Designing a minibinder against 3-hydroxybutyryl-CoA dehydrogenase

Target sequence: MEIKKIGVLGAGTMGAGIAQVAAEAGFSVILVDIETAIIEKALKGIKKAWKKAVEKGKLDEGEMQKREGNLATGSSMADFKDCDVVIEAIVEKIEVKKVVFKELDGICPEHTILASNTSALSITEIAAATGRPDRVVGMHFFNPVPVMKLVEVIPGAETSEAVSSAIVELCKKLKKEPVLAREFPGFIVNRILVPYITETCSENPAP

Starting binder sequence: SSSERRMRYARELLEALRSPRAQRAVNFIARDIPELRREIEALERETDPKRALKHALEIERLIREYLERVQ

The two are predicted to dock like this:
Amino acid sequence: MEIKKIGVLGAGTMGAGIAQVAAEAGFSVILVDIETAIIEKALKGIKKAWKKAVEKGKLDEGEMQKREGNLATGSSMADFKDCDVVIEAIVEKIEVKKVVFKELDGICPEHTILASNTSALSITEIAAATGRPDRVVGMHFFNPVPVMKLVEVIPGAETSEAVSSAIVELCKKLKKEPVLAREFPGFIVNRILVPYITETCSENPAP
Amino acid sequence: SSSERRMRYARELLEALRSPRAQRAVNFIARDIPELRREIEALERETDPKRALKHALEIERLIREYLERVQ
Repeated sequence: MEIKKIGVLGAGTMGAGIAQVAAEAGFSVILVDIETAIIEKALKGIKKAWKKAVEKGKLDEGEMQKREGNLATGSSMADFKDCDVVIEAIVEKIEVKKVVFKELDGICPEHTILASNTSALSITEIAAATGRPDRVVGMHFFNPVPVMKLVEVIPGAETSEAVSSAIVELCKKLKKEPVLAREFPGFIVNRILVPYITETCSENPAP
Repeated sequence: SSSERRMRYARELLEALRSPRAQRAVNFIARDIPELRREIEALERETDPKRALKHALEIERLIREYLERVQ
């Protein structure tokens, strides 16, 4: 499968960096956030970084214009309708990510790979909210994204080998160093449930 | 392979649930959600990767449902 168009959902620090790196690599990129002010801030920061590189002689004006032509913005999930890959970089809450992935599944073509930038949430759980669990995968970038070369590629229990391989190759085209990593089943038990019960239920046995 | 990853996911979830702290947490919430204990027991006996993953996902769903109710 050839990847040409990359969607990025979430225009915060991570999403802006992911969109920047993808546009620099020559992909057609659409950066989407529901908050227009966040999109404008992200776009301004990306353009400022490229303009500074031109001023320092590290990027010529023609290459800056190509990068700018590669990057579009949008405010609707429907803007992902022709993407080959969508990389989700929104709030780190599993409930929110499940809703978003289900919506992406309904919008995107069947071939589209859906990736999450999550550092710790279960890819398998997120994928189960979709009808395409074999095309859902973790793609964990590190901050600052333009500088950090490491990307963790995290297959879920149902992620196909073909999708994992395609994302590894995408990372290389983004000039990143991909490493296959495992998700940690049981995070909800060890890091969420047990601490919650311990903190809330072990307090206050009144005499 | 997918079968191996499915079984690994399910087994690692079970292992997290076997700790003494996790067992106390399960005992506490299973009074309100008895399905949780039944799914854990079913997963313990399951040998088919697809059914094992299905049980593991249901366990996670029940835990998240509980956490949502109390928040």

All structures and effects on binding here are a computer model's estimates, and none has been measured.

1. Q: Are the binder changes S2M and F28R, together, predicted to be favourable or unfavourable for binding? A: Favourable. In the first helix, S2 only grazes the target's A157 and T159, whereas the longer M2 rests against the target's E158. In the second helix, R28 keeps the contacts that F28 makes with the target's I197 and C201, so arginine's long stem apparently can stand in for the ring. The binder's R64 also gains a salt bridge to the target's E95. Neither change can be credited alone, and both enter the baseline, the best design so far.

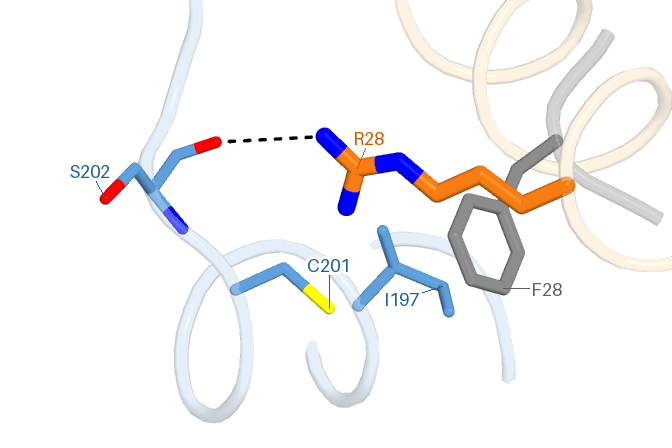
F28R near the target's I197, C201 and S202, with the old side chain in gray, the new one in orange and target residues in blue. The close-ups each come from a single predicted structure, whose polar contacts are dashed; some don't hold up in repeat predictions, and the text doesn't count them.

2. Q: How does Y66F look for binding in the model? A: Unremarkable, with predicted binding about the same. In the fourth helix, Y66 only brushes the target's I197, while F66 settles against both L193 and I197. Shedding the hydroxyl suits these nonpolar neighbours, but the binder's Y9 loses its hydrogen bond to the target's S122, which may offset any gain. The baseline keeps Y66.

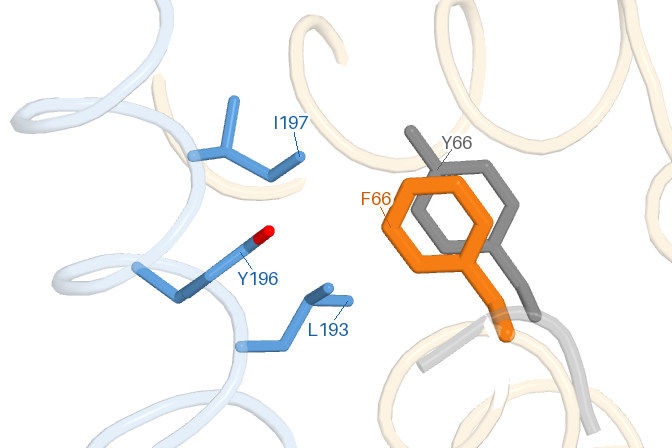
Y66F beside the target's L193, Y196 and I197.

3. Q: Evaluate R28A: is the predicted binder better, worse or equivalent? A: Worse. R28 lies against the target's I197 and C201, but alanine reaches neither and only skims Y196. The binder's L67 also leaves the target's L193. Since phenylalanine and arginine both cover this patch, the position probably needs reach more than a particular charge. R28 stays.

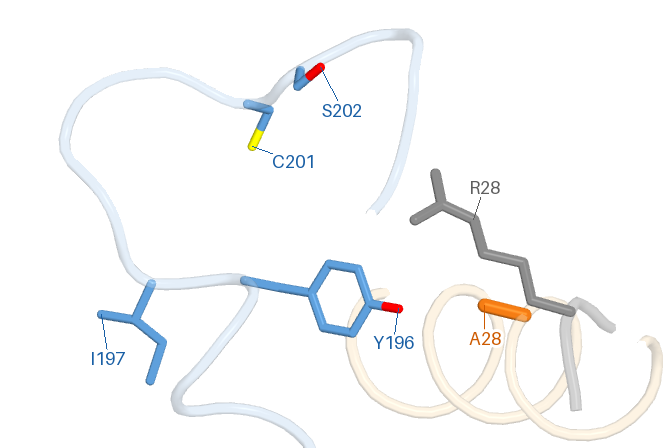
R28A with the target's Y196, I197, C201 and S202.

4. Q: Is the pair R6L and P20L expected to be favourable or unfavourable for binding? A: Unfavourable. R6, in the first helix, leans on the target's E158 and forms a salt bridge with it, while the uncharged L6 touches A157 instead. Position 20, in the second helix, has no lasting target contact as proline or leucine. The binder's K50 picks up a salt bridge to E158, but its L53 slips off A157. Losing arginine's charge pairing is a plausible cost, though removing the proline could matter too. Neither change is kept.

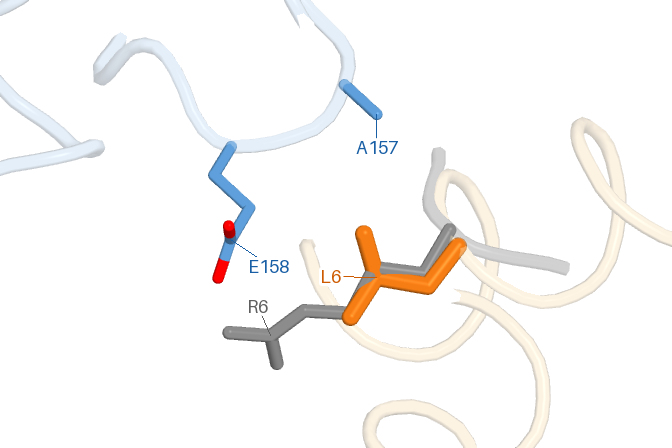
R6L next to the target's A157 and E158.

5. Q: How do R6Y and E60I look for modelled binding? A: Poor; it deteriorates. Y6 contacts the target's A157 and E158, replacing the salt bridge to E158 with a hydrogen bond. In the fourth helix, I60 keeps the contact that E60 has with the target's I188 and removes a negative charge from beside the target's E125. That ought to be a relief, but the binder shifts its position, and its R21 and A25 lose the target's V194 and L193. The blame cannot be divided, although this is again a mutant without R6. The baseline stands.

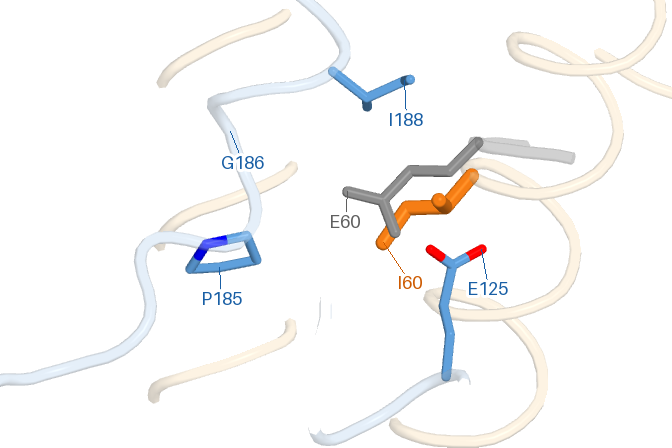
E60I among the target's E125, P185, G186 and I188.

6. Q: Does E12Q give a better, worse or equivalent binder in the prediction? A: Roughly equivalent. E12, in the first helix, forms a salt bridge with the target's R182 and rests on P185. Glutamine, similar in shape but neutral, keeps only the P185 contact. The binder's R8 also stops sitting close to the like-charged R182, so a lost attraction may be balanced by an eased repulsion. E12 remains.

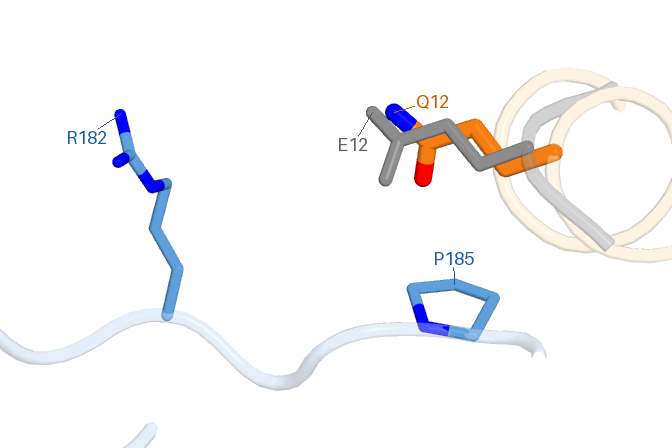
E12Q facing the target's R182 and P185.

7. Q: Is L53Y favourable or unfavourable for predicted binding? A: Strongly unfavourable. L53, in the fourth helix, nestles against the target's T124, A157 and E158. With tyrosine, the model finds no reliable way to place the binder, so there are no new contacts to read. The large, rigid ring may not fit the space that leucine fills. The change is dropped.

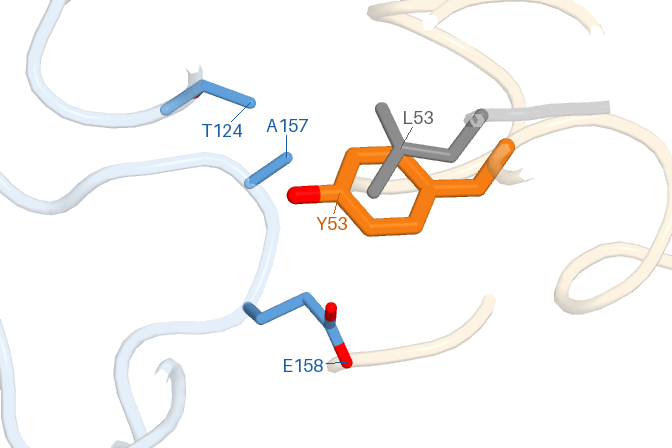
L53Y by the target's T124, A157 and E158.

8. Q: What is the computed outlook for L57N? A: Very poor; predicted binding falls sharply. L57, one helical turn beyond L53, presses on the target's T124 and E125. With asparagine, no trustworthy bound arrangement emerges. A small polar amide probably cannot replace leucine's nonpolar surface, and asparagine is also less at home in a helix. The baseline keeps L57.

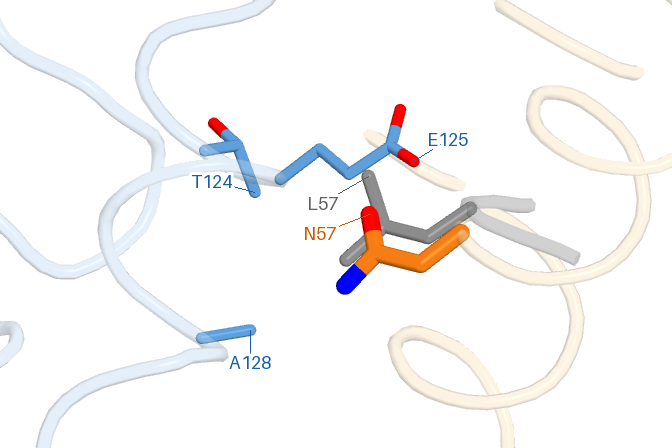
L57N with the target's T124, E125 and A128.

9. Q: Evaluate L53H: better, worse or equivalent in the model? A: Far worse. Leucine's fit against the target's T124, A157 and E158 again gives way to a complex the model is unsure of. Histidine is smaller than tyrosine, but both are flat rings with polar groups, which suggests that this site prefers an aliphatic side chain. L53 stays.

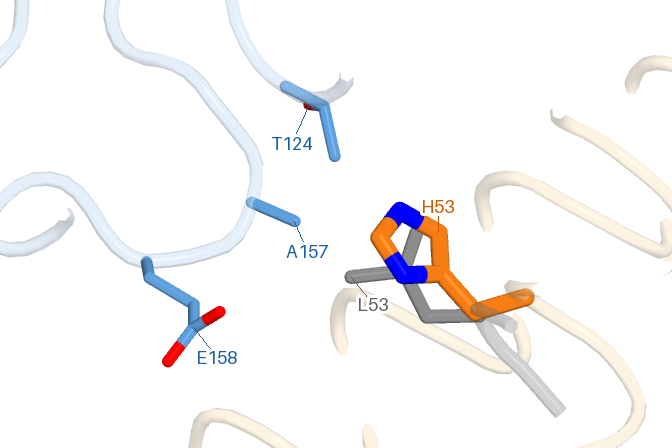
L53H near the target's T124, A157 and E158.

10. Q: Is E60M predicted to help or hinder binding? A: It helps. E60 touches the target's I188 but holds a negative charge close to the target's E125. M60 removes that repulsion and spreads across E125, I188 and V189. The binder's L13 also reaches V189, while its A16 and L17 let go. Isoleucine removes the charge too, yet its mutant, which includes R6Y, fares worse, so methionine's flexible reach may matter as well. M60 joins the baseline.

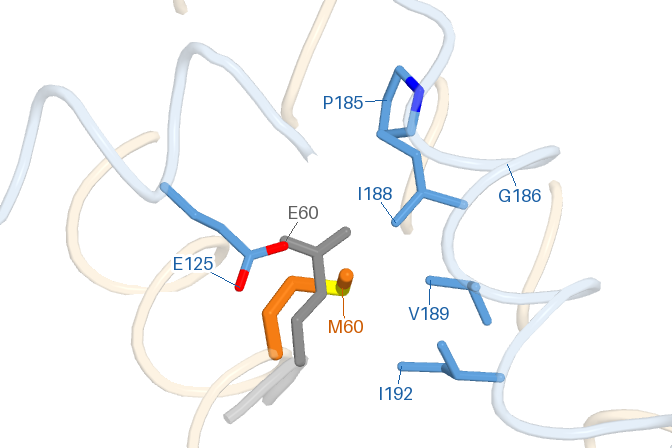
E60M among the target's E125, I188, V189 and I192.

11. Q: How does V70T look for predicted binding? A: Essentially unchanged. Near the end of the fourth helix, neither valine nor the similarly shaped threonine keeps steady contact with the target, so the added hydroxyl probably has little to act on. The baseline retains V70.

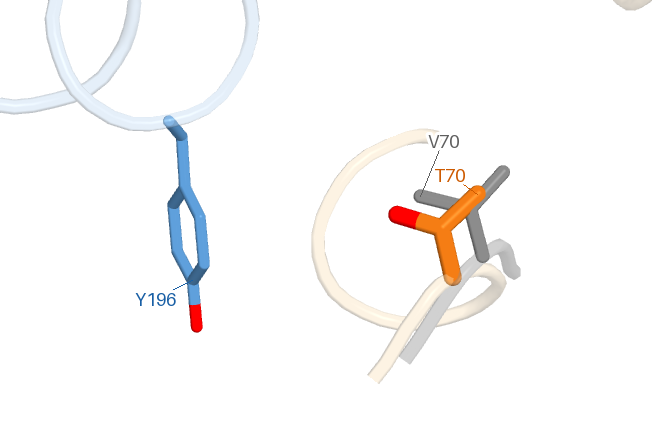
V70T and the target's Y196.

12. Q: Is I33T expected to make a better, worse or equivalent binder? A: A better one. Position 33 lies in a binder loop, and neither side chain engages the target consistently. The contacts do not explain the gain, although a more polar residue might suit the loop. T33 is carried forward.

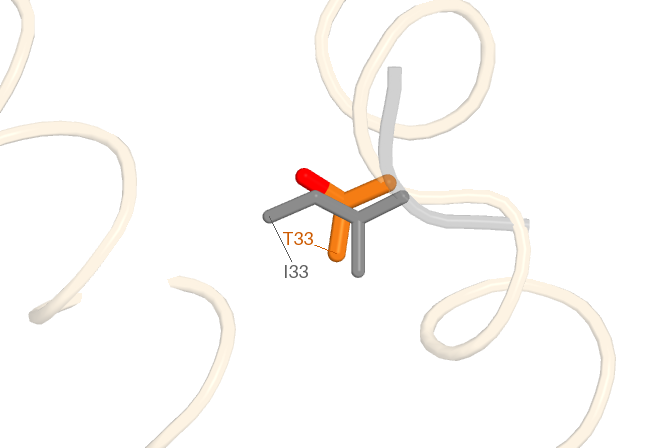
I33T, with no target residue close enough to be drawn.

13. Q: Are R8W and E12R together favourable or unfavourable for modelled binding? A: Unfavourable. In the first helix, R8 lies against the target's R182 despite their like charges, and W8 removes that repulsion while extending to F184 and P185. R12 still touches P185 but gives up the salt bridge from E12 to R182. Losing that bridge is tolerated in E12Q, so the cost may come from a positive charge near R182, or from tryptophan's bulk. Both changes are set aside.

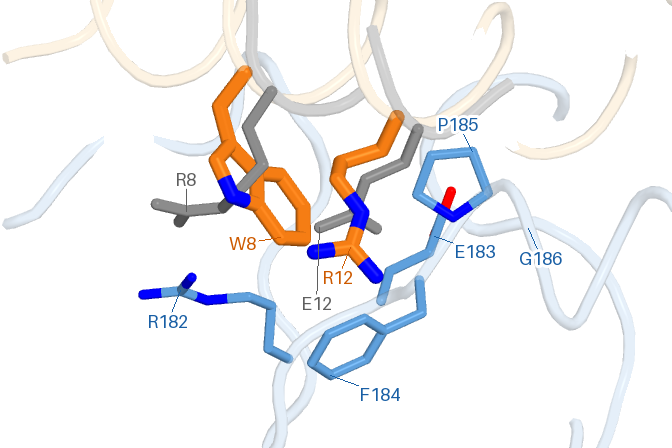
R8W and E12R beside the target's R182, F184 and P185.

14. Q: How do Y9W and R24E look for binding in the prediction? A: Promising: it improves. In the first helix, Y9 hydrogen-bonds to the target's S122 and lies against T124, A157, E183 and P185. W9 still covers T124, A157 and P185, and hydrogen-bonds to T124 and E183 instead. Its broad ring and polar NH seem suited to this mixed surface. Position 24, in the second helix, has no persistent target contact before or after, but its charge reversal could still contribute. Both changes enter the baseline.

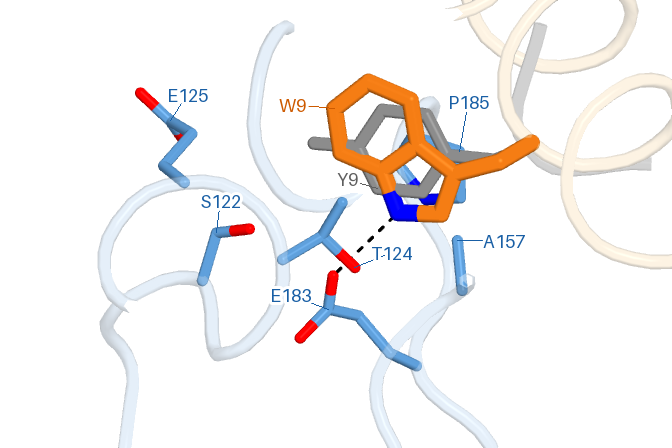
Y9W among the target's S122, T124, A157, E183 and P185.

15. Q: Evaluate R8I with M60V: is the modelled binder better, worse or equivalent? A: Worse. I8 sheds the positive charge beside the target's R182 but hardly reaches that residue. M60 spans the target's E125 and V189, whereas the shorter V60 meets only I188, much as I60 does. This fits a need for reach at position 60, though R8I may share the cost. The baseline is unchanged.

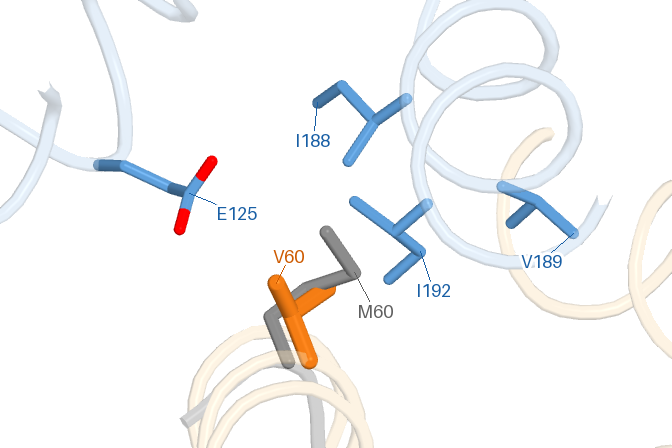
M60V with the target's E125, I188, V189 and I192.

16. Q: Is L57I predicted to be favourable or unfavourable for binding? A: Unfavourable. L57 now touches the target's T124, E125 and A128, and isoleucine retains only T124. The two are equally large and nonpolar, but isoleucine branches closer to the backbone. Taken with the steeper fall for asparagine, this suggests that both shape and nonpolar character count here. L57 stays.

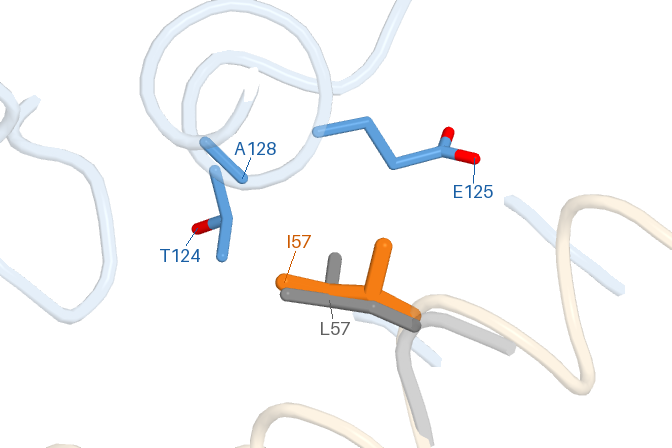
L57I next to the target's T124, E125 and A128.

17. Q: How do W9H and M60K look for predicted binding? A: Very poor; it deteriorates greatly. H9 keeps tryptophan's contacts with the target's T124, A157 and P185 and the hydrogen bond to E183, but loses the one to T124. K60 leaves the target's E125 and V189 for I188, forming no salt bridge with E125 despite its opposite charge. A smaller ring and a charge beside nonpolar residues may both hurt, but their effects cannot be separated. Neither change is kept.

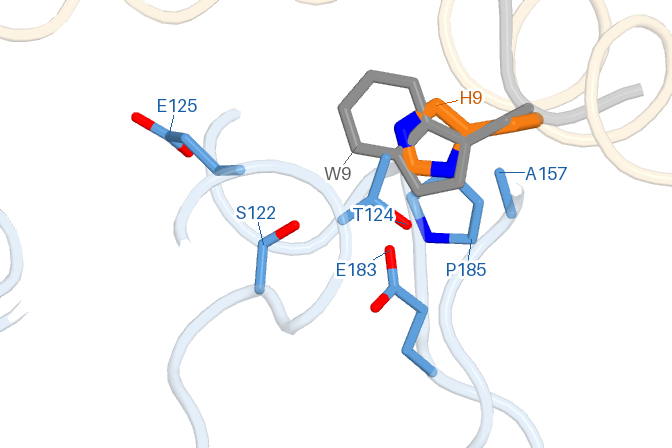
W9H among the target's S122, T124, A157, E183 and P185.

The best design carries S2M, Y9W, R24E, F28R, I33T and E60M. It is predicted to bind far better than the starting design, with a confidently modelled interface.

Final binder sequence: SMSERRMRWARELLEALRSPRAQEAVNRIARDTPELRREIEALERETDPKRALKHALEIMRLIREYLERVQ

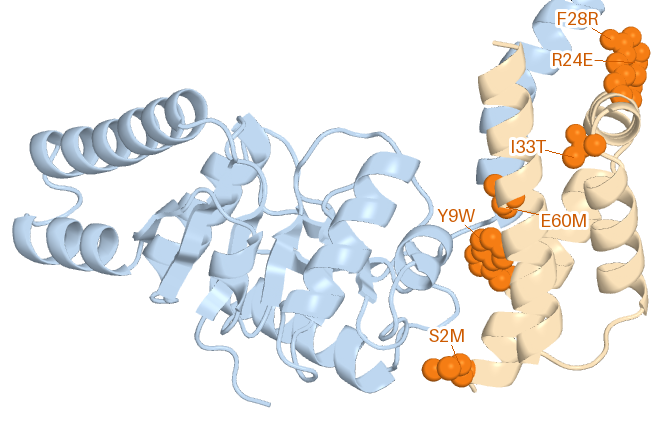
The final complex, with the target in pale blue, the binder in pale orange and the side chains that differ from the start as orange spheres.

For this target, the predictions most clearly favor leucines at binder positions 53 and 57, against the target's T124, E125, A128, A157 and E158. They disfavor polar rings at 53, and asparagine or isoleucine at 57. At 60, they favor a long, flexible, uncharged methionine across the target's E125 and V189. It beats glutamate directly, while isoleucine, valine and lysine fare worse in mutants that include a second change. Position 28 needs more reach than alanine offers to meet the target helix bearing I197 and T200.

With less certainty, since the evidence comes from paired changes, the predictions favor a large hydrogen-bonding ring at binder position 9, over the target's T124, A157, E183 and P185. The same caution applies to keeping R6 opposite the target's E158 and to avoiding arginine at 12, near the target's R182. The binder's R64, paired with the target's E125, and its L67, against I192 and Y196, also support the modelled interface but are untested. Conservative changes at binder positions 12, 66 and 70 make little predicted difference, while threonine at 33 is favored without any steady contact with the target.